# Varying a nanobody against a methionine sulfoxide reductase

The target was a peptide-methionine (R)-S-oxide reductase from the Parcubacteria group, a type of enzyme that repairs oxidized methionine. The site comprised several strands and neighbouring loops, with aromatic side chains set among polar groups and exposed backbone.

Target sequence: MKKDEELSPDLRRVAREGGTETPGSGKYLHEKAKGMYHCAVCGAELFSSETKFDSGTGWPSFTEPVNLEQIELRDDSSEGMQRTEIRCKNCGAHLGHVFNDLPDGKAGKRYCINSVCLDLEKKD

Starting nanobody: EVQLVESGGGLVQPGRSLTLSCAASGFTFSSVTMGWYRQAPGKQRELVAAIGGSTGNYADSVKGRFTISRDNAKNSIYLQMNSLRPEDTALYYCAATPVTSMYLYWGQGTQVTVSS

Backbone model:
């Protein structure tokens, strides 16, 4: 687990302070390599490339985590809105938000994740 | 009561320029990231450009041709579209997202049609 002073300014702003990277700016938005996305703070396995999809929003999106026990979902009513925050359960890092807005009324969730909070371990 | 009102769309010839505007109200303008999205017929809505602070970022298909800008005094963003191509034809939406959230507020859209 990285100490706070070891975090880049952008990672600290998002993971520890609850910020959001600008749409379209994330390093993994268009990433197509296969592999495992780890928490950038603690290294926990969070998302597989196999569930990554293009949501058109400007942030990386996944249909499910690799293991629900690695994430914590919290209600977030800030800004007068009801949203569900996603945190890494191991280290408490803010990752993003989850939505129930898959197209055509499909069941399931869109896990919308800040790229800065992820490190991709590529597979050959 | 977030409101986003786009304007400036229209029919233009290929190679010409067009400027879109989006007036925003109902939130603290400095507390949001703003962007332009577009949806062509039969396609998924896609991000065109976004601006959080002073730096814009762009889809690869529009880099070097489109410029996003922000005027906090007027609660507005703009999209300068140069060297327009037929494939830029779409309904263009203004969008806002709070800096603490990934939720997108949408405008109604303004149509841009690039045809001879």
């Amino acid at each position: 687990m990285k100490k706070d002073e070891e975090l880049s300014p952008d990672l600290r702003r998002v993971a520890r302070e609850g910020g959001t990277e600008t749409p379209g700016s994330g390093k993994y938005l268009h990433e197509k390599a296969k592999g495992m996305y780890h928490c950038a703070v603690c290294g926990a396995e969070l998302f597989s490339s196999e569930t990554k999809f293009d949501s058109g929003t400007g942030w990386p999106s996944f249909t499910e985590p690799v293991n629900l026990e690695q994430i914590e979902l919290r209600d977030d009513s800030s800004e007068g809105m009801q949203r569900t925050e996603i945190r890494c359960k191991n280290c408490g890092a803010h990752l993003g938000h989850v939505f129930n807005d898959l197209p055509d009324g499909k069941a399931g969730k869109r896990y919308c994740i800040n790229s800065v909070c992820l490190d991709l371990e590529k597979k050959d | 009561e977030v409101q986003l009102v786009e304007s400036g769309g229209g029919l233009v010839q290929p190679g010409r320029s067009l400027t879109l505007s989006c007036a925003a109200s109902g939130f603290t303008f400095s507390s949001v990231t703003m962007g332009w999205y577009r949806q062509a017929p039969g396609k998924q809505r896609e991000l065109v450009a976004a601006i959080g602070g002073s730096t814009g970022n762009y889809a690869d298909s529009v880099k070097g041709r489109f410029t996003i800008s922000r005027d906090n005094a007027k609660n507005s963003i703009y999209l300068q579209m140069n060297s327009l191509r037929p494939e830029d034809t779409a309904l263009y939406y203004c969008a806002a997202t709070p800096v603490t959230s990934m939720y997108l507020y949408w405008g109604q859209g303004t149509q841009v049609t690039v045809s001879s």

Nothing was measured in the lab: the structures and outcomes were all computed predictions. Numbering is sequential along each chain and follows no antibody scheme, and residues are the nanobody's unless assigned to the target. Each candidate was made from, and compared with, the best design so far, called the parent.

## CDR3 and CDR1 at the target's loops

The first candidate carried I51V and T97A, and predicted binding dropped sharply. Ile51 had no steady target contact, whereas Thr97 in CDR3 had rested against target Pro23 and Trp59. Losing that packing seemed the likelier cause, but the changes came together and the candidate could not be placed reliably on the target.

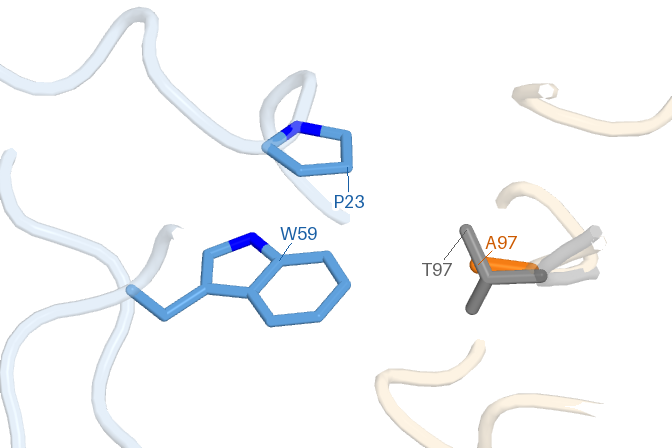
T97A beside target Pro23 and Trp59, with the old side chain gray, the new one orange and the target's residues blue. Only one of the repeated predictions is pictured each time, with dashes for its possible hydrogen bonds; the discussion ignores those that don't recur across predictions.

Modelled binding with L104I held about level, and Leu104 stayed. Both isomers lay against target Thr57 and Trp59, suggesting that this patch accepted either branching of a similarly sized hydrophobic group.

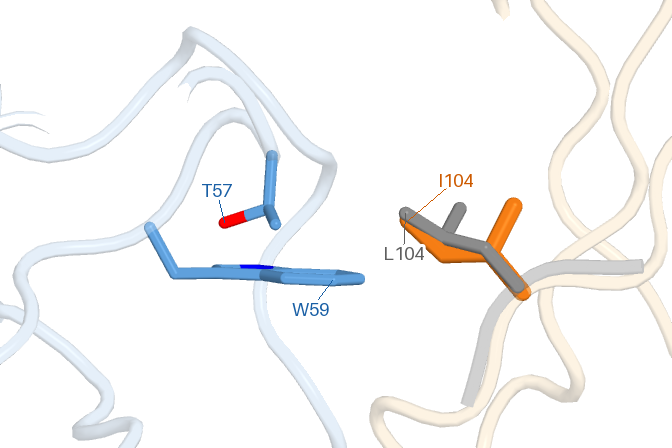
L104I with target Thr57 and Trp59.

For this nanobody, T33D helped predicted binding and was carried forward. Thr33 in CDR1 had leaned on target Pro23; aspartate sat against target Thr22 and hydrogen-bonded to it, a natural pairing for a carboxylate and a threonine. New hydrogen bonds from Asn57 to the target's Pro23 backbone and from Thr100 to its Glu79 may also have contributed.

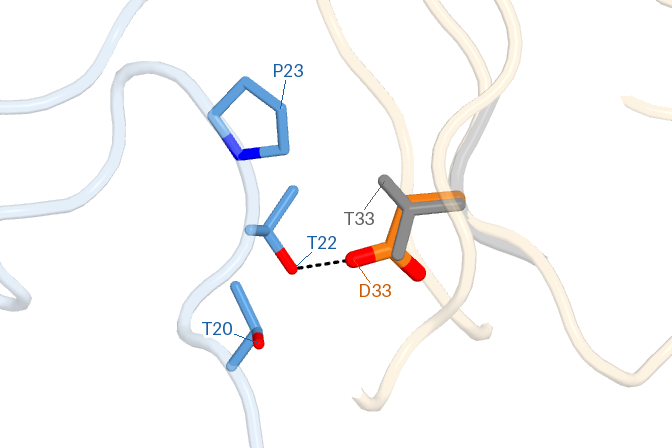
T33D with target Thr20, Thr22 and Pro23.

## CDR3 near target Arg83

The S101Y candidate was predicted to bind about as strongly as the parent and was set aside. Ser101 had hydrogen-bonded to target Arg83 and, through its backbone, to target Thr20. Tyrosine lay against the target's Glu79 and Arg83 without those bonds, and Thr100 lost its bond too. Added packing may have offset the lost polar contacts.

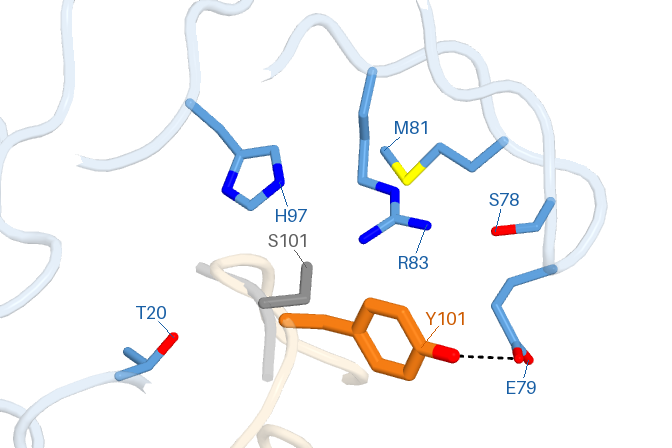
S101Y with target Thr20, Glu79 and Arg83.

After V32Y, V99R and Y103V, the nanobody was expected to bind tighter, and all three entered the parent. Tyr32 only grazed target Glu79, and Arg99 kept valine's backbone-to-backbone bond with target Thr20. Val103 retained the contact with target Met81 and added one with target Arg83, while framework Gln44 settled against target Ser55. The smaller residue at 103 may have fitted better, though no change was tested alone.

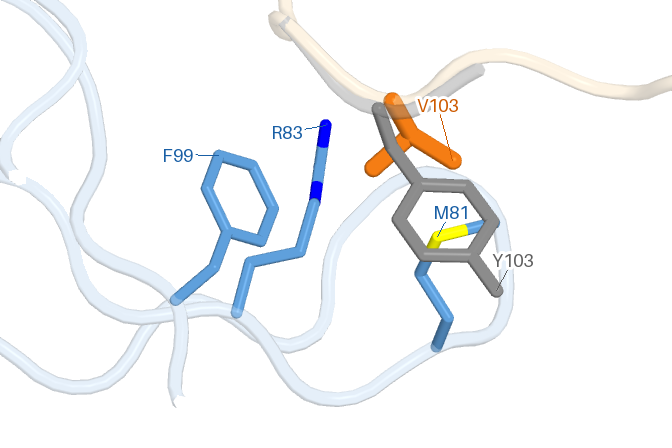
Y103V with target Met81, Arg83 and Phe99.

T97I and S101W were tried together, and computed binding fell steeply. Ile97 still met target Pro23 and Trp59. Trp101 lay against target Arg83 and His97 but lacked serine's hydrogen bond to the arginine. Asp33 lost its packing on target Pro23, and Asn57 and Thr100 lost their hydrogen bonds, so the added bulk may have displaced neighbouring loops.

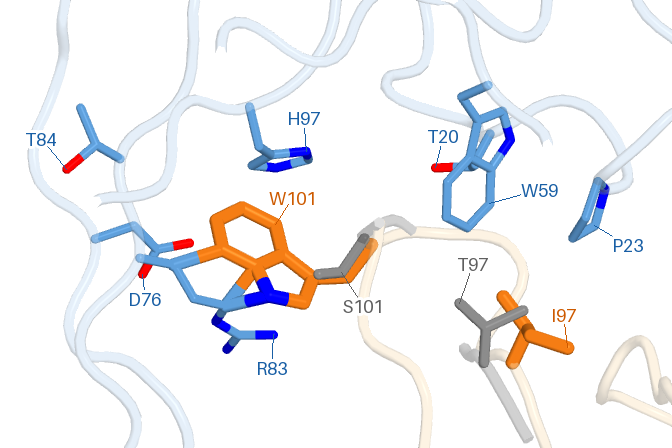
S101W and T97I with target Pro23, Trp59, Arg83 and His97.

## The pocket at target Trp59 and the neighbouring loop

Predicted binding with M102G worsened greatly. Met102 in CDR3 had nestled among target Thr20, Trp59, Gly96, Phe99, Cys112, Ile113 and Asn114, while glycine merely brushed the target's Thr20, Trp59 and Arg83. A flexible thioether suits such a largely nonpolar pocket, and leaving it empty probably caused the loss.

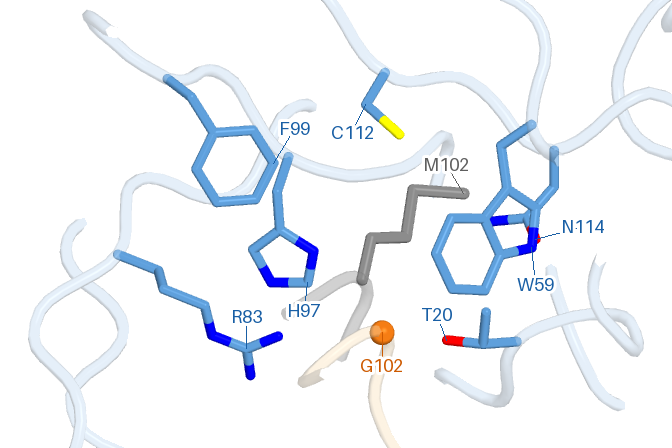
M102G with target Thr20, Trp59, Phe99 and Cys112.

The pair G52Y and R99K strongly hindered modelled binding. Lys99 preserved the backbone pairing with target Thr20 and added another bond to it. In CDR2, Tyr52 pressed on target Thr22, which glycine had scarcely reached, and Asp33 lost its hold there. Framework Leu47 also lost its backbone bond with target Gly56. The ring plausibly crowded out the aspartate, although lysine's share remained unknown.

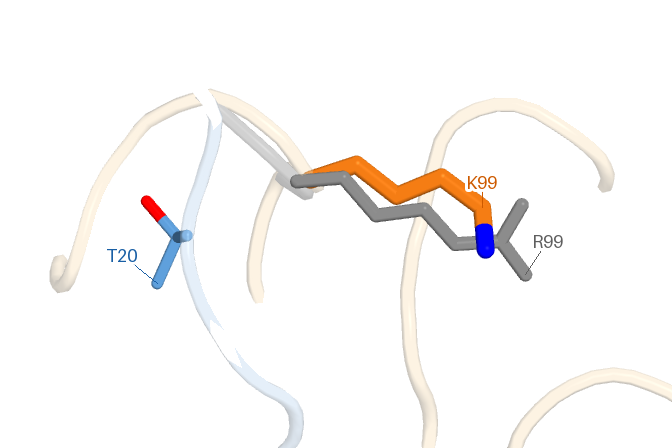
R99K with target Thr20.

## Along CDR3 and across to CDR2

The Y105H candidate bound about as well as the parent in the prediction and was not kept. Tyr105 had touched target Met81, histidine found no steady partner, and Thr100 lost its bond to target Glu79. Neither contact appeared to matter much.

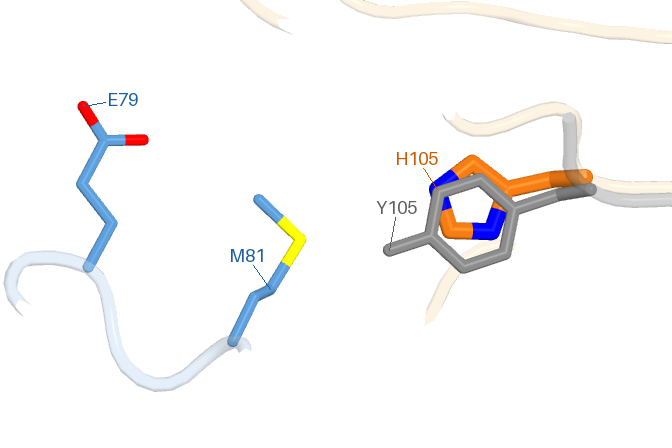
Y105H with target Glu79 and Met81.

After P98S, S101T and M102L, the nanobody was expected to bind far more loosely. Pro98 had rested on target Glu79, whereas serine just skimmed target Thr20. Thr101 moved against target Trp59 and Cys112, bonding to the backbone of target His97 and Cys112, and Leu102 retained only target Phe99. CDR3 seemed to have slipped, leaving threonine in part of methionine's place, perhaps because proline no longer stiffened the loop.

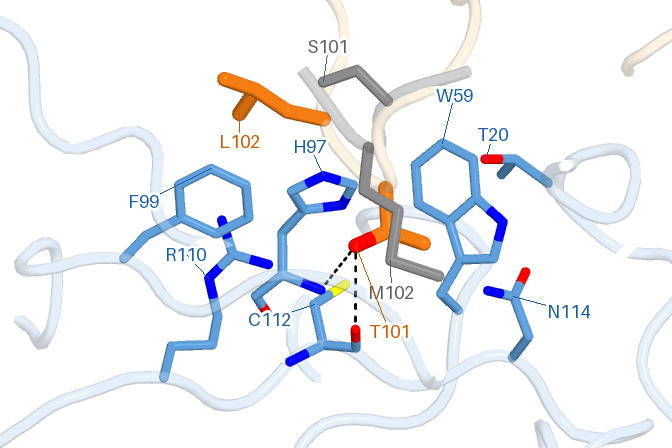
M102L and S101T with target Trp59, His97, Phe99 and Cys112.

T100H was tried next; modelled binding held steady, and Thr100 stayed. Histidine exchanged the hydrogen bond to target Glu79 for glancing contacts with target Gly18, Thr20, Arg83 and His97, again suggesting that the bond was dispensable.

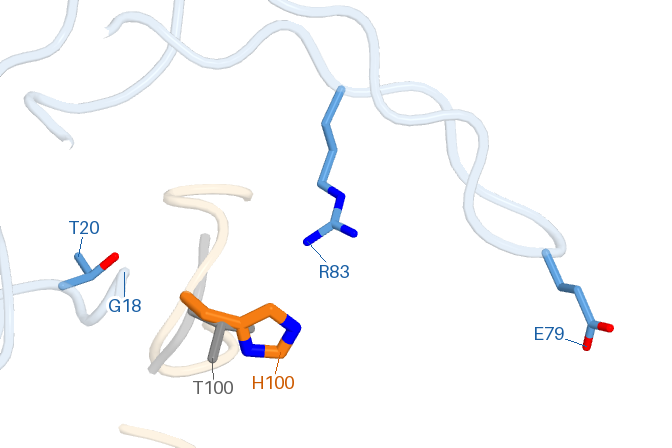
T100H with target Gly18, Thr20, Glu79 and Arg83.

Computed binding with N57H and V103L was about unchanged, and neither was retained. In CDR2, His57 lost asparagine's bond to the target's Pro23 backbone but lay against its Ser25 as well as Gly24. Leu103 kept target Met81 and let go of target Arg83. These differences may have been minor or may have cancelled.

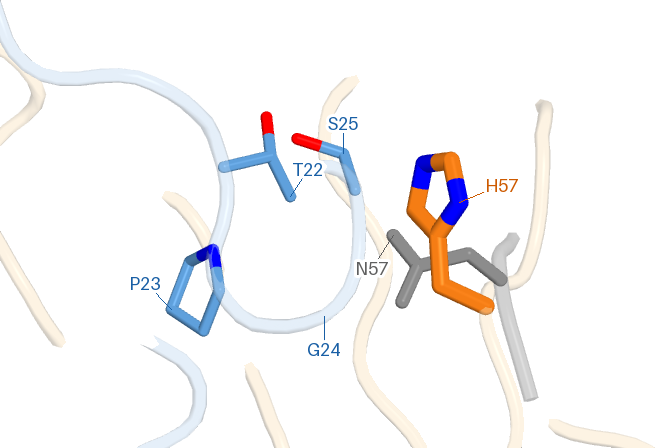
N57H with target Pro23, Gly24 and Ser25.

Together, G53D and S101Y helped predicted binding and gave a new parent. Position 53 in CDR2 had no steady target contact before or after. Tyr101 gave up serine's bonds but spread across target Met81, Arg83, His97 and Phe99 and hydrogen-bonded to the target's Gln82 backbone, making use of both ring and polar character. Gln44, Leu47 and Thr100 each lost a contact. S101Y had been neutral earlier, so its different seating may have depended on Asp53 or on the intervening changes at 32, 99 and 103.

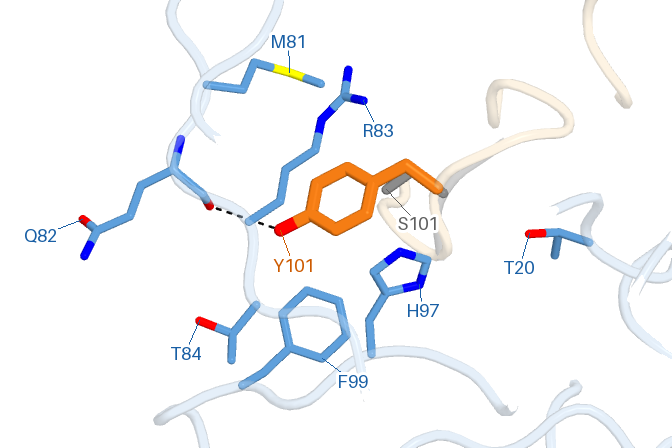
S101Y with target Met81, Gln82, Arg83, His97 and Phe99.

## CDR3 between the target's loops and strands

The candidate with T97Q and T100S was predicted to bind much less strongly than the parent. Gln97 still met target Pro23 and Trp59, and position 100 remained only lightly engaged. Tyr101, however, left target Gln82, His97 and Phe99 and bonded to target Glu79. One or both changes may have acted indirectly, by reshaping the loop.

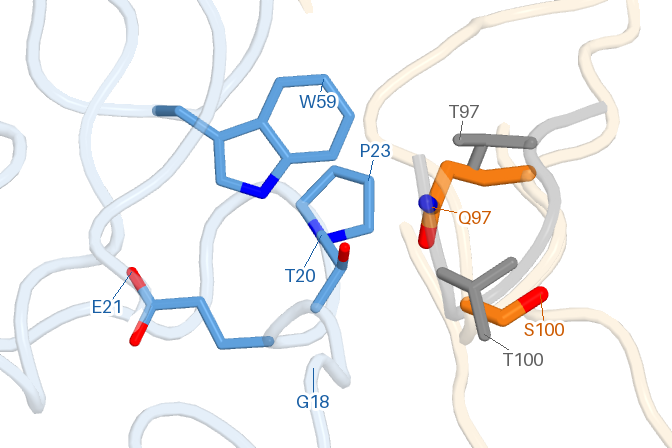
T97Q and T100S with target Gly18, Thr20, Pro23 and Trp59.

When N57Q and Y101E were tried, modelled binding dropped. Gln57 lay along target Gly24 and Ser25 without the bond to target Pro23. Glu101 formed a salt bridge with target Arg83 and a backbone bond to target Thr20, but lost tyrosine's broad packing and its bond to target Gln82. Charge pairing apparently could not cover the combined losses.

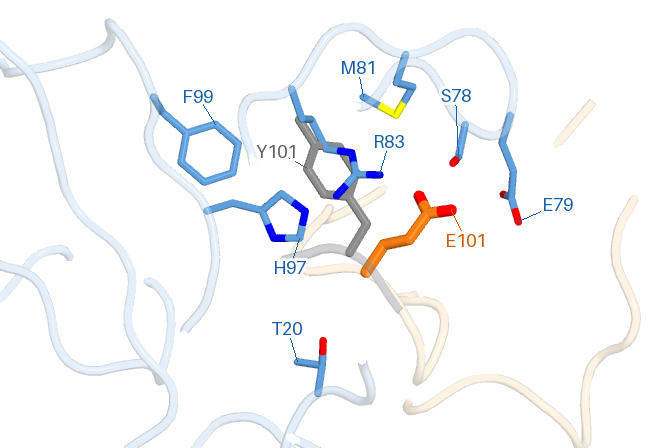
Y101E with target Met81, Arg83, His97 and Phe99.

Predicted binding with R99G and Y105N worsened severely. Arg99 had paired its backbone with target Thr20, while Tyr105 by now only grazed target Met81. Glycine might have made CDR3 too flexible, but no reliable arrangement of the complex emerged, so contacts could not explain the result.

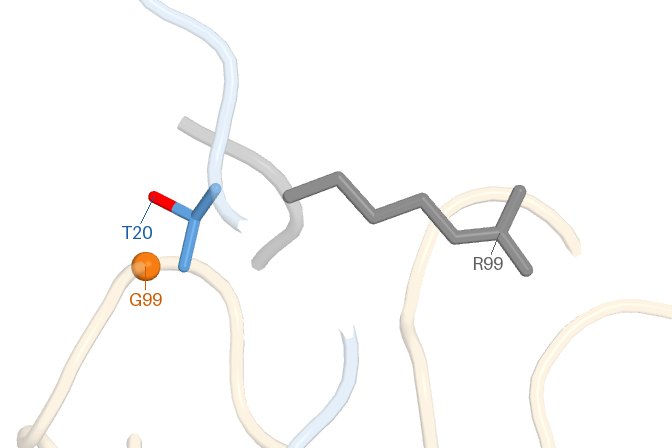
R99G laid onto the parent's pose, with target Thr20.

The combination of N57D, M102L and Y105N greatly hindered computed binding. Leu102 kept most of methionine's neighbours but missed target Ile113. Asp57 lost the bond to target Pro23, Leu47 lost its packing there, and Asn105 had no steady contact. Branched leucine may have filled the pocket less well, though the other changes could have shared the blame.

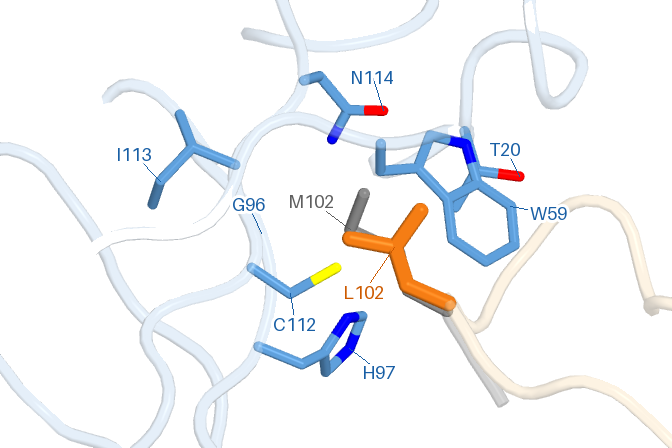
M102L with target Trp59, Cys112, Ile113 and Asn114.

After Y101F, L104T and Y105V, the nanobody was expected to bind much more loosely. Lacking the hydroxyl, Phe101 lost the bond to target Gln82; it stayed on target Arg83 and His97 and gained a backbone bond to target Thr20, but left target Met81 and Phe99. Thr104 lost target Thr57 and hardly reached target Trp59, and Val105 made no steady contact. Poorer packing at both 101 and 104 was a plausible cause.

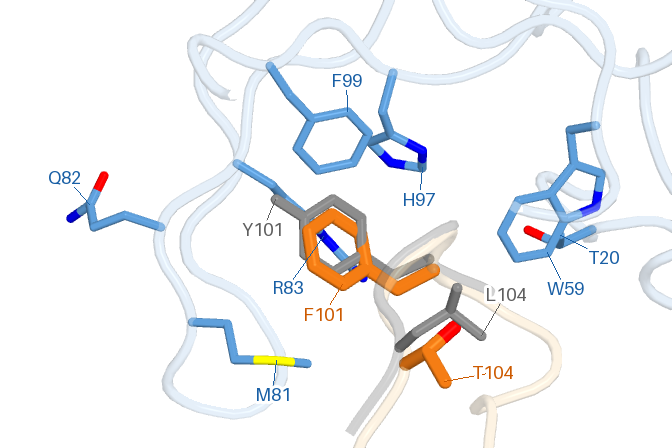
Y101F and L104T with target Trp59, Gln82, Arg83 and His97.

## The whole interface

The best design was the candidate that added G53D and S101Y to T33D, V32Y, V99R and Y103V. It was predicted to bind far better than the start, with a confidently modelled interface.

Final nanobody: EVQLVESGGGLVQPGRSLTLSCAASGFTFSSYDMGWYRQAPGKQRELVAAIGDSTGNYADSVKGRFTISRDNAKNSIYLQMNSLRPEDTALYYCAATPRTYMVLYWGQGTQVTVSS

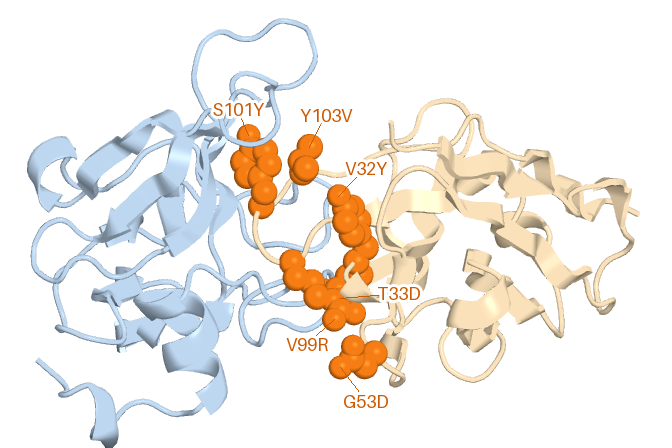
The final complex, with the target pale blue, the nanobody pale orange and side chains that differ from the start as orange spheres.

The predictions favored a long, flexible, nonpolar methionine at 102 in the pocket by target Trp59, flanked by a compact threonine at 97 and leucine or isoleucine at 104. They favored aspartate at 33 to bond with target Thr22 and, in the final background, tyrosine at 101 to cover the target's strands and reach its Gln82 backbone. Position 99 paired with target Thr20 through its backbone, and Asn57 bonded to the target's Pro23 backbone. Tyr37, Gln44, Leu47 and Ala50 also met the target's loops but were never varied.

The clearest thing to avoid was emptying the pocket at 102. With less certainty, because the changes came in groups, the predictions also disfavored replacing Thr97 or Pro98, bulk at 52, glycine at 99, leucine at 102 and a small polar residue at 104. They left more latitude at 100 and 105, where histidine was tolerated.